# Reviewing a nanobody interface with the bacterial UPF0125 protein DKW60_10090

This site on the UPF0125 protein DKW60_10090 asks a binder to satisfy two kinds of surface at once. An exposed strand edge offers backbone hydrogen bonds, while the helical region beside it mixes hydrophobic side chains with serines, glutamines and glutamates. A nanobody has to cover the nonpolar parts without leaving buried polar groups unpaired.

Target sequence: METLDNNTTTSVTPEIGVELVYALPEHQTLLSFMVPQGTTVEQAISLSGIQEHYPELDLSTLKTGLFGKVAPRTQVLREKDRIELYRPLLADPKEVRKQRAEAGKKMKKGGAS

Starting nanobody: EVQLVESGGGLVQPGRSLTLSCAASGFTFSASVMGWYRQAPGKQRELVAAIGSYGTAYADSVKGRFTISRDNAKNSIYLQMNSLRPEDTALYYCAKLTLSRLSPYGYSAKYYWGQGTQVTVSS

The two are predicted to dock like this:
């Protein structure tokens, strides 16, 4: 028997289909998946499976958006919403200075390990 | 190969509790997204609860009554079902989400399913 349920996608009222995108300079990761109605942005990120592709990424701290606008992680999703994960802002002078102070005196070579 | 084996189903009276278990193998368990789905006779399979690396989600019909949990040491997820109702009668499936590369531009969710365990709530 095949692993796909070809006929269950039509009447599943308690689930919604959403997308998640995480873009890097050279490529993007676009995911499509199902979550229950009432799921928030925060919950959907945890349930997307993206952690398996980026095990070193702290998903809880990334800026998030919907349809190109920053959105709070507490926002409840709707059918066909696209969640956008923004990579950390490395060009923010205040944040860069803060991170260097917290990391101590020396930067490791290739700081993106 | 992904293997998912459910257990713990049975016949119970309304208002009682039951705990389902799903033993998993063939993948890195702690980073996985897993869940419980159910299918009642004549109805479509529906999500009951899902658990990811740090969060959970529930169908509205079970919120407050069902709790999903995971035990990474035992490679298992559980569904604690309290205050059971006849409408909870269904074949309950353990599911594992994986991302399948369909093109250079993206992935889509693919689900692996267990064989299911029957829960029957009847007076």

All structures and binding effects here are computed, not measured. Numbering is sequential along each chain rather than by an antibody scheme, and residues belong to the binder unless marked as the target's.

In the starting model, Tyr107 and Ala109 of CDR3 pair with the backbone of target Leu30 and Ser32. Leu99 rests against target Leu31, Gly49 and His53, and Lys96 forms a salt bridge with target Glu52. Val33 of CDR1 and Ala50 of CDR2 meet target Leu47, while residues 54 to 56 hydrogen-bond to target Gln43 and Ser46. Each design is built on, and compared with, the best so far, called the incumbent.

## 1. Positions 33 and 107

Bearing leucine in place of Val33 and histidine in place of Tyr107, the binder is predicted to bind far less strongly. In the incumbent, valine touches target Leu47, and tyrosine lies against target Thr29, Leu31 and His53. The variant has no reliable pose, so its contacts are unknown and neither substitution can be singled out.

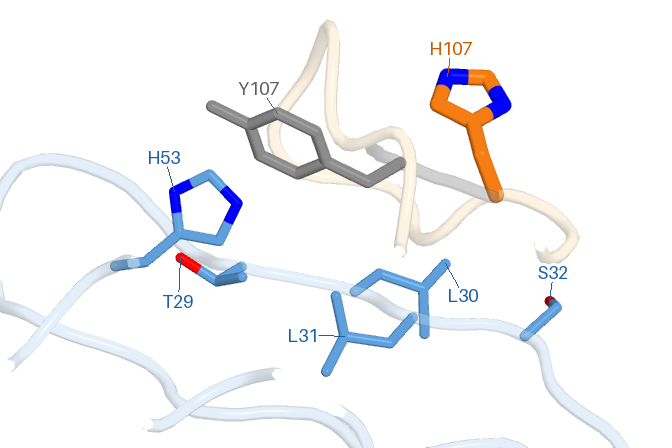
Histidine (orange) in place of Tyr107 (gray), overlaid on the incumbent's pose, with target Thr29 to Ser32 and His53 in blue. Each close-up shows one of several predicted models, with close polar atoms joined by dashes; the text follows the consensus of the predictions, so the two can differ.

## 2. Position 106

Predicted affinity with leucine in place of Gly106 turns out essentially unchanged. Glycine only grazes target Leu30, whereas leucine packs against it, and neighbouring Tyr105 gains a backbone hydrogen bond to the same residue. These added CDR3 contacts bring no clear benefit, and glycine stays.

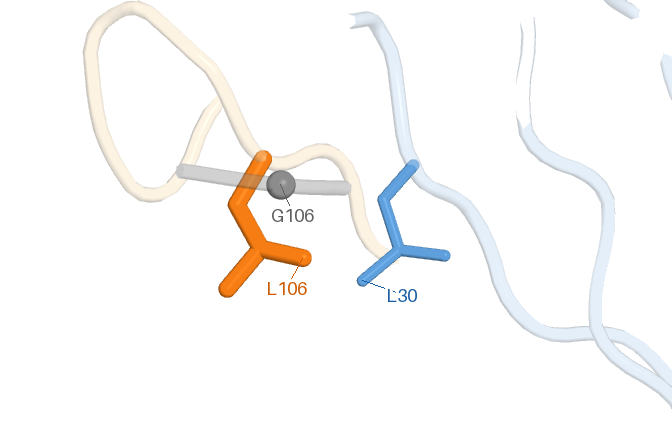
Leucine in place of Gly106, beside target Leu30.

## 3. Position 58

With threonine in place of Tyr58, the binder is expected to bind about as well as before. Either side chain at this CDR2 position merely brushes target Pro36, which suggests that the ring contributes little. The starting design remains the incumbent.

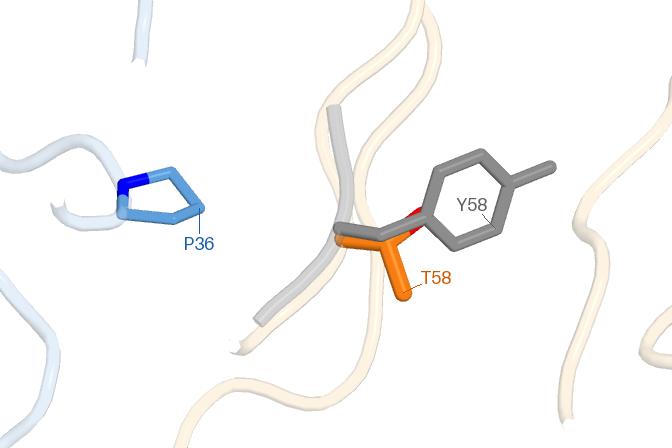
Threonine in place of Tyr58, near target Pro36.

## 4. Position 106

Carrying histidine in place of Gly106, the binder is predicted to bind more strongly and becomes the incumbent. Histidine packs against target Leu30 and hydrogen-bonds to target Ser32. Tyr105 gains a backbone bond to target Leu30, and Tyr54 a hydrogen bond to target Glu42. Leucine gave similar packing without a gain, so a polar side chain may suit this strand edge better.

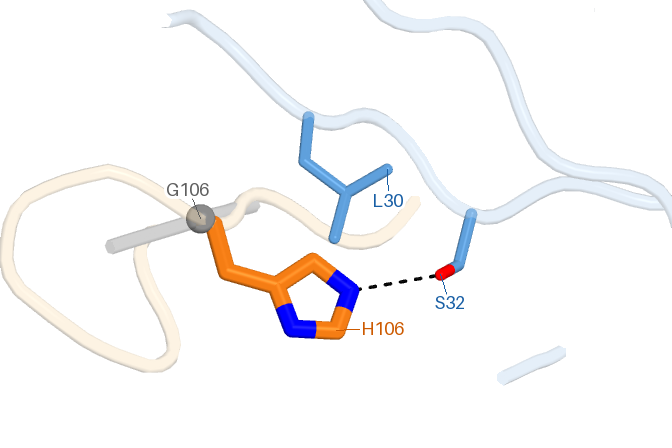
Histidine in place of Gly106, with target Leu30 and Ser32.

## 5. Positions 97 and 107

Computed affinity with threonine in place of Leu97 and phenylalanine in place of Tyr107 is far lower. Leu97 only skims the target's helical region, while Tyr107 packs along the strand and pairs with its backbone. The substitutions remove hydrophobic bulk at one site and a hydroxyl at the other, but no dependable pose emerges to show which matters.

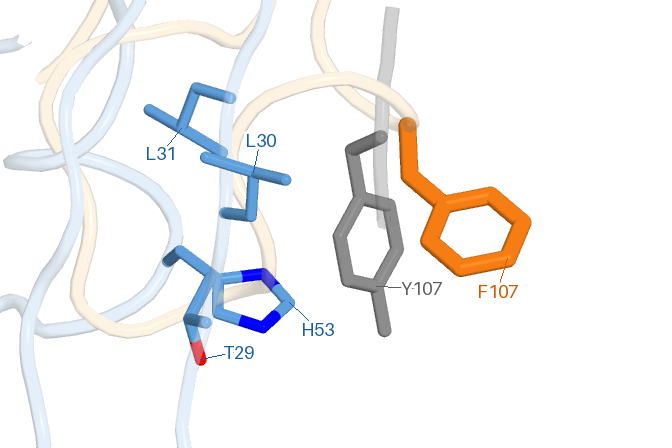
Phenylalanine in place of Tyr107, overlaid on the incumbent's pose by target Thr29, Leu30, Leu31 and His53.

## 6. Position 29

With serine in place of Phe29, the binder is expected to bind less well. Neither residue keeps contact with the target. Elsewhere, binder Ser32 gains a hydrogen bond to target Glu52 and Ser53 meets target Gln51, which does not explain a loss. Phenylalanine may instead support CDR1 from within.

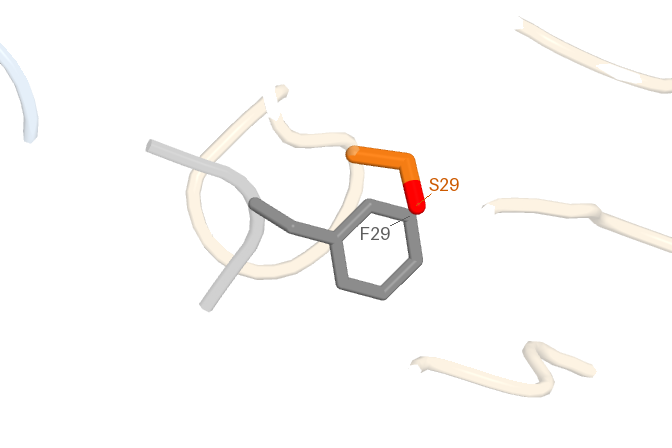
Serine in place of Phe29, with no target residue near enough to draw.

## 7. Positions 31 and 110

Bearing threonine in place of Ala31 and tyrosine in place of Lys110, the binder is predicted to bind less strongly. Threonine keeps alanine's contact with target Gln51. Tyrosine reaches target Asn6, where lysine had no steady partner, and Tyr37 gains a hydrogen bond to target Glu15. These contacts leave the decline unexplained, and neither substitution is kept.

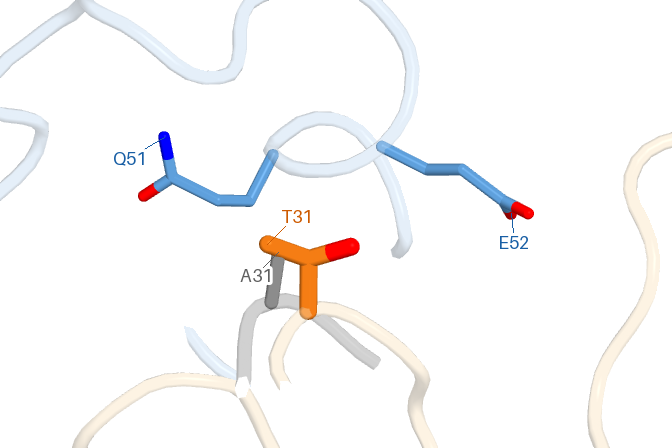
Threonine in place of Ala31, beside target Gln51 and Glu52.

## 8. Position 33

Modelled affinity with asparagine in place of Val33 turns out far lower. Asparagine still touches target Leu47 and adds a hydrogen bond to its backbone, but the binder shifts, bringing Tyr54 against target Ile45. A compact nonpolar side chain probably suits this leucine better than an amide, which is costly to strip of water.

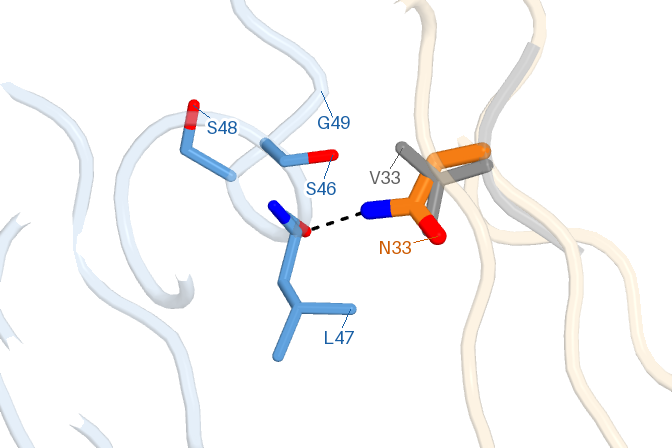
Asparagine in place of Val33, with target Ser46 to Gly49.

## 9. Position 99

With isoleucine in place of Leu99, the binder is expected to bind less well. Isoleucine retains contact with target Leu31 and His53 and adds target Gly49, while Tyr37 gains a hydrogen bond to target Glu15. However, Ala109 loses its packing against target Phe33. Branching nearer the backbone may disturb how CDR3 settles on this hydrophobic patch.

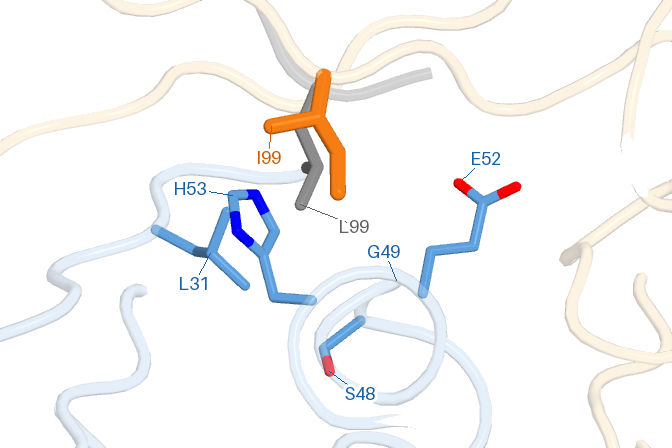
Isoleucine in place of Leu99, near target Leu31, Gly49 and His53.

## 10. Position 52

Carrying alanine in place of Gly52, the binder is predicted to bind far less strongly. This CDR2 glycine lightly touches target Ser46 and Leu47, and the variant cannot be placed with confidence. There may be no room for a methyl group, or the loop may need backbone angles that favor glycine.

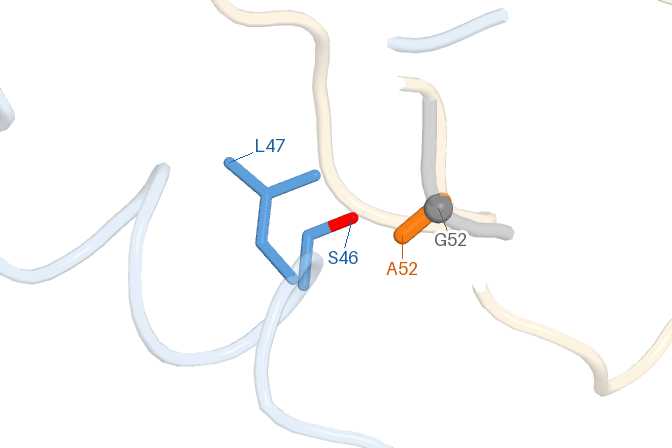
Alanine in place of Gly52, overlaid on the incumbent's pose beside target Ser46 and Leu47.

## 11. Position 97

Computed affinity with histidine in place of Leu97 is about the same. Both residues skim target Leu47, Ser48, Gly49 and Glu52, and histidine also brushes target Phe33. Such loose contact may explain the tolerance. Leucine stays.

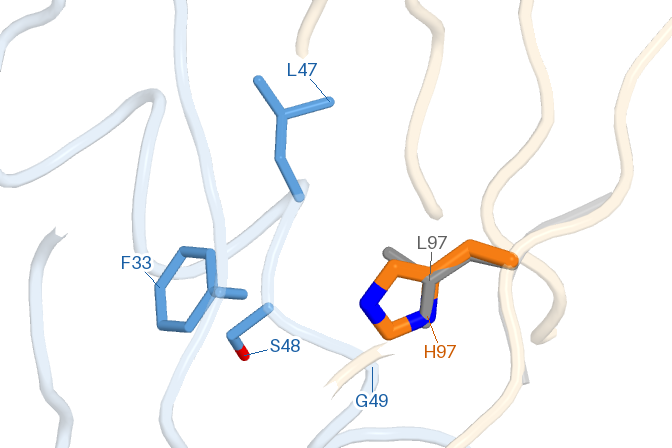
Histidine in place of Leu97, near target Phe33 and Leu47 to Gly49.

## 12. Position 54

With methionine in place of Tyr54, the binder is expected to bind much as before. Methionine gives up tyrosine's hydrogen bond to target Glu42 and some packing, but keeps the contact with target Leu59 and the backbone bond to target Ser46. The retained interactions may be the ones that matter. Tyrosine stays.

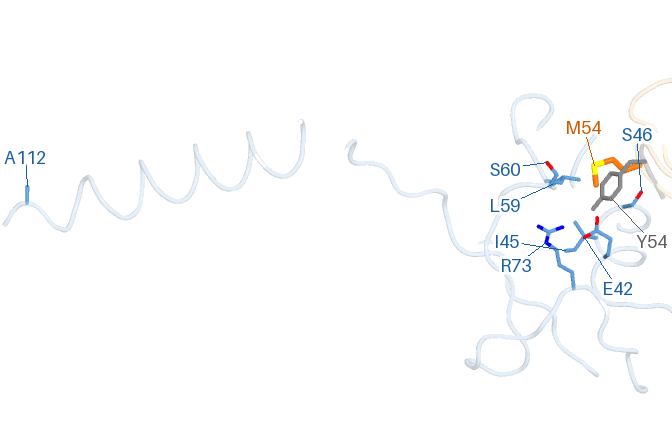
Methionine in place of Tyr54, near target Glu42, Ser46 and Leu59.

## 13. Positions 31 and 99

Bearing threonine in place of Ala31 and tyrosine in place of Leu99, the binder is predicted to bind more strongly, and both substitutions are carried forward. Threonine touches target Glu52 as well as Gln51. Tyrosine keeps target Leu31, exchanges target His53 for Phe33 and Ser48, and hydrogen-bonds to that serine's backbone. A ring with a polar tip plausibly suits this mixed surface, although neither substitution is tested alone.

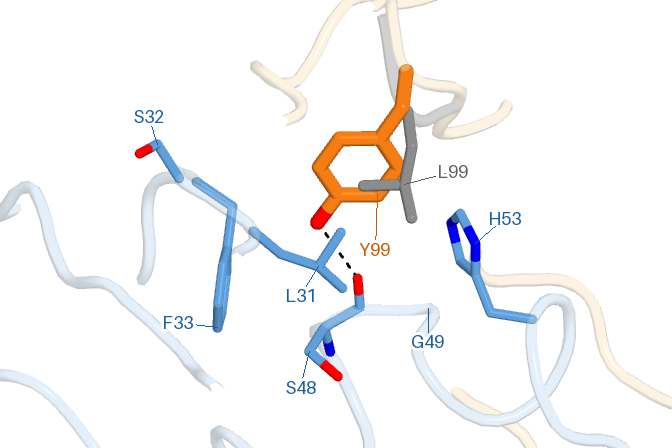
Tyrosine in place of Leu99, among target Leu31, Phe33, Ser48 and His53.

## 14. Position 31

Predicted affinity with histidine in place of Thr31 turns out essentially unchanged. Both lie against target Gln51 and Glu52, so the larger side chain appears to add little. Threonine stays.

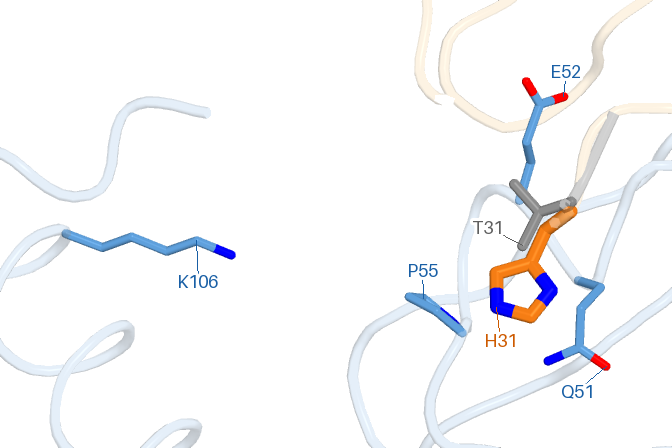
Histidine in place of Thr31, beside target Gln51 and Glu52.

## 15. Positions 51 and 97

With leucine in place of Ile51 and isoleucine in place of Leu97, the binder is expected to bind far less well. Position 51 loses its faint contact with target Leu47, and position 97 remains loosely engaged. The binder moves, with Ser53 gaining contacts to target Ser46 and Gln51, and Tyr54 to target Ile45. Altered branching may disrupt the nanobody's own packing, but the two effects cannot be separated.

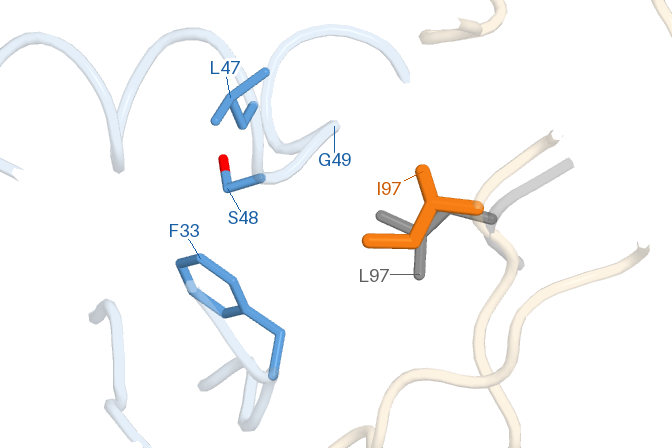
Isoleucine in place of Leu97, near target Phe33 and Leu47 to Gly49.

## 16. Positions 33 and 53

Carrying isoleucine in place of Val33 and histidine in place of Ser53, the binder is predicted to bind far less strongly. In the incumbent, valine meets target Leu47 and serine grazes target Ser46 and Gln51. Both replacements are larger, so crowding is possible, but there is no trustworthy pose to confirm it.

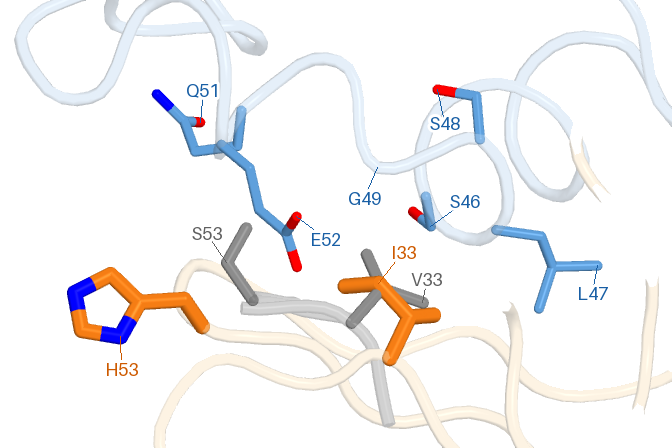
Isoleucine in place of Val33 and histidine in place of Ser53, overlaid on the incumbent's pose near target Ser46, Leu47 and Gln51.

## 17. Position 106

Modelled affinity with threonine in place of His106 is about the same. Threonine only brushes target Leu30 and lacks the hydrogen bond to target Ser32, so histidine's particular contacts seem dispensable here and do not fully explain its earlier gain. Histidine stays.

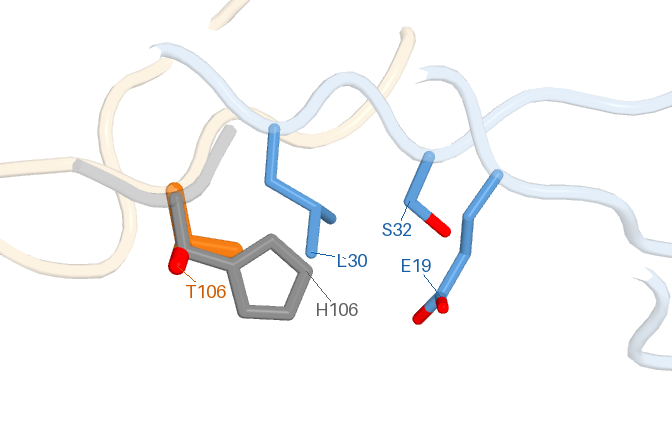
Threonine in place of His106, with target Glu19, Leu30 and Ser32.

## 18. Position 55

With alanine in place of Gly55, the binder is expected to bind better and becomes the incumbent. Alanine preserves the backbone bond to target Ser46 and adds packing against target Gln43, while Ser53 gains its own backbone bond to target Ser46. The methyl group may fill a small gap and steady CDR2 against the helix.

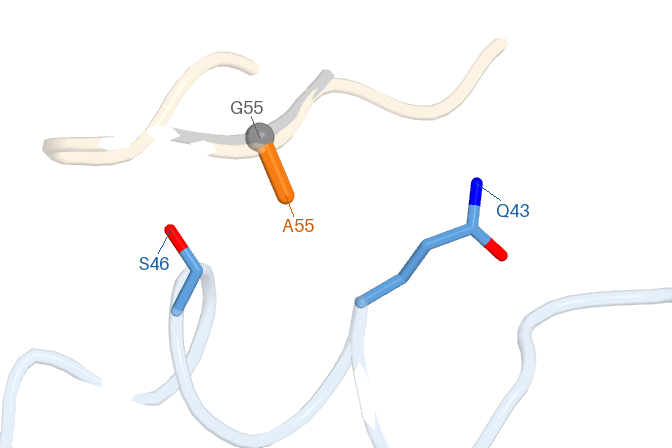
Alanine in place of Gly55, beside target Gln43 and Ser46.

## The best design

Design 18 is the best of the series and is predicted to bind far more strongly than the start, through a confidently modelled interface. It carries Thr31, Ala55, Tyr99 and His106.

Final sequence: EVQLVESGGGLVQPGRSLTLSCAASGFTFSTSVMGWYRQAPGKQRELVAAIGSYATAYADSVKGRFTISRDNAKNSIYLQMNSLRPEDTALYYCAKLTYSRLSPYHYSAKYYWGQGTQVTVSS

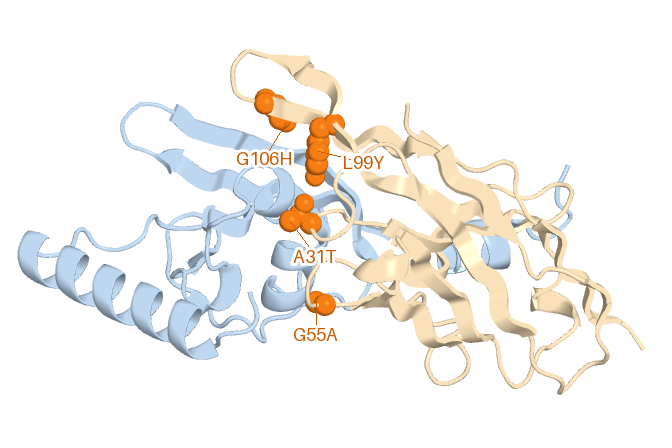
The final complex, with the target pale blue, the binder pale orange and side chains that differ from the start as orange spheres.

## What this target wants from a binder

Along the strand, the predictions favor backbone pairing of Tyr105, Tyr107 and Ala109 with target Leu30 and Ser32, with histidine or threonine at position 106. They also favor Tyr99, which spans target Leu31, Phe33 and the Ser48 backbone, together with threonine or histidine at position 31. The salt bridge from Lys96 to target Glu52 persists, though its contribution is untested.

Along the helix, the models favor small residues that fit closely: valine at 33 against target Leu47, glycine at 52 and alanine at 55. Position 54 accepts tyrosine or methionine against target Leu59, while the CDR2 backbone bonds to target Gln43 and Ser46.

The predictions argue against asparagine at 33, alanine at 52, isoleucine at 99 and serine at 29. Enlarging Val33, replacing Tyr107 and changing the branching at 51 and 97 also warrant caution, although those large losses all come from paired substitutions. On this surface, a new hydrogen bond or a conservative substitution is no guarantee of maintaining predicted affinity.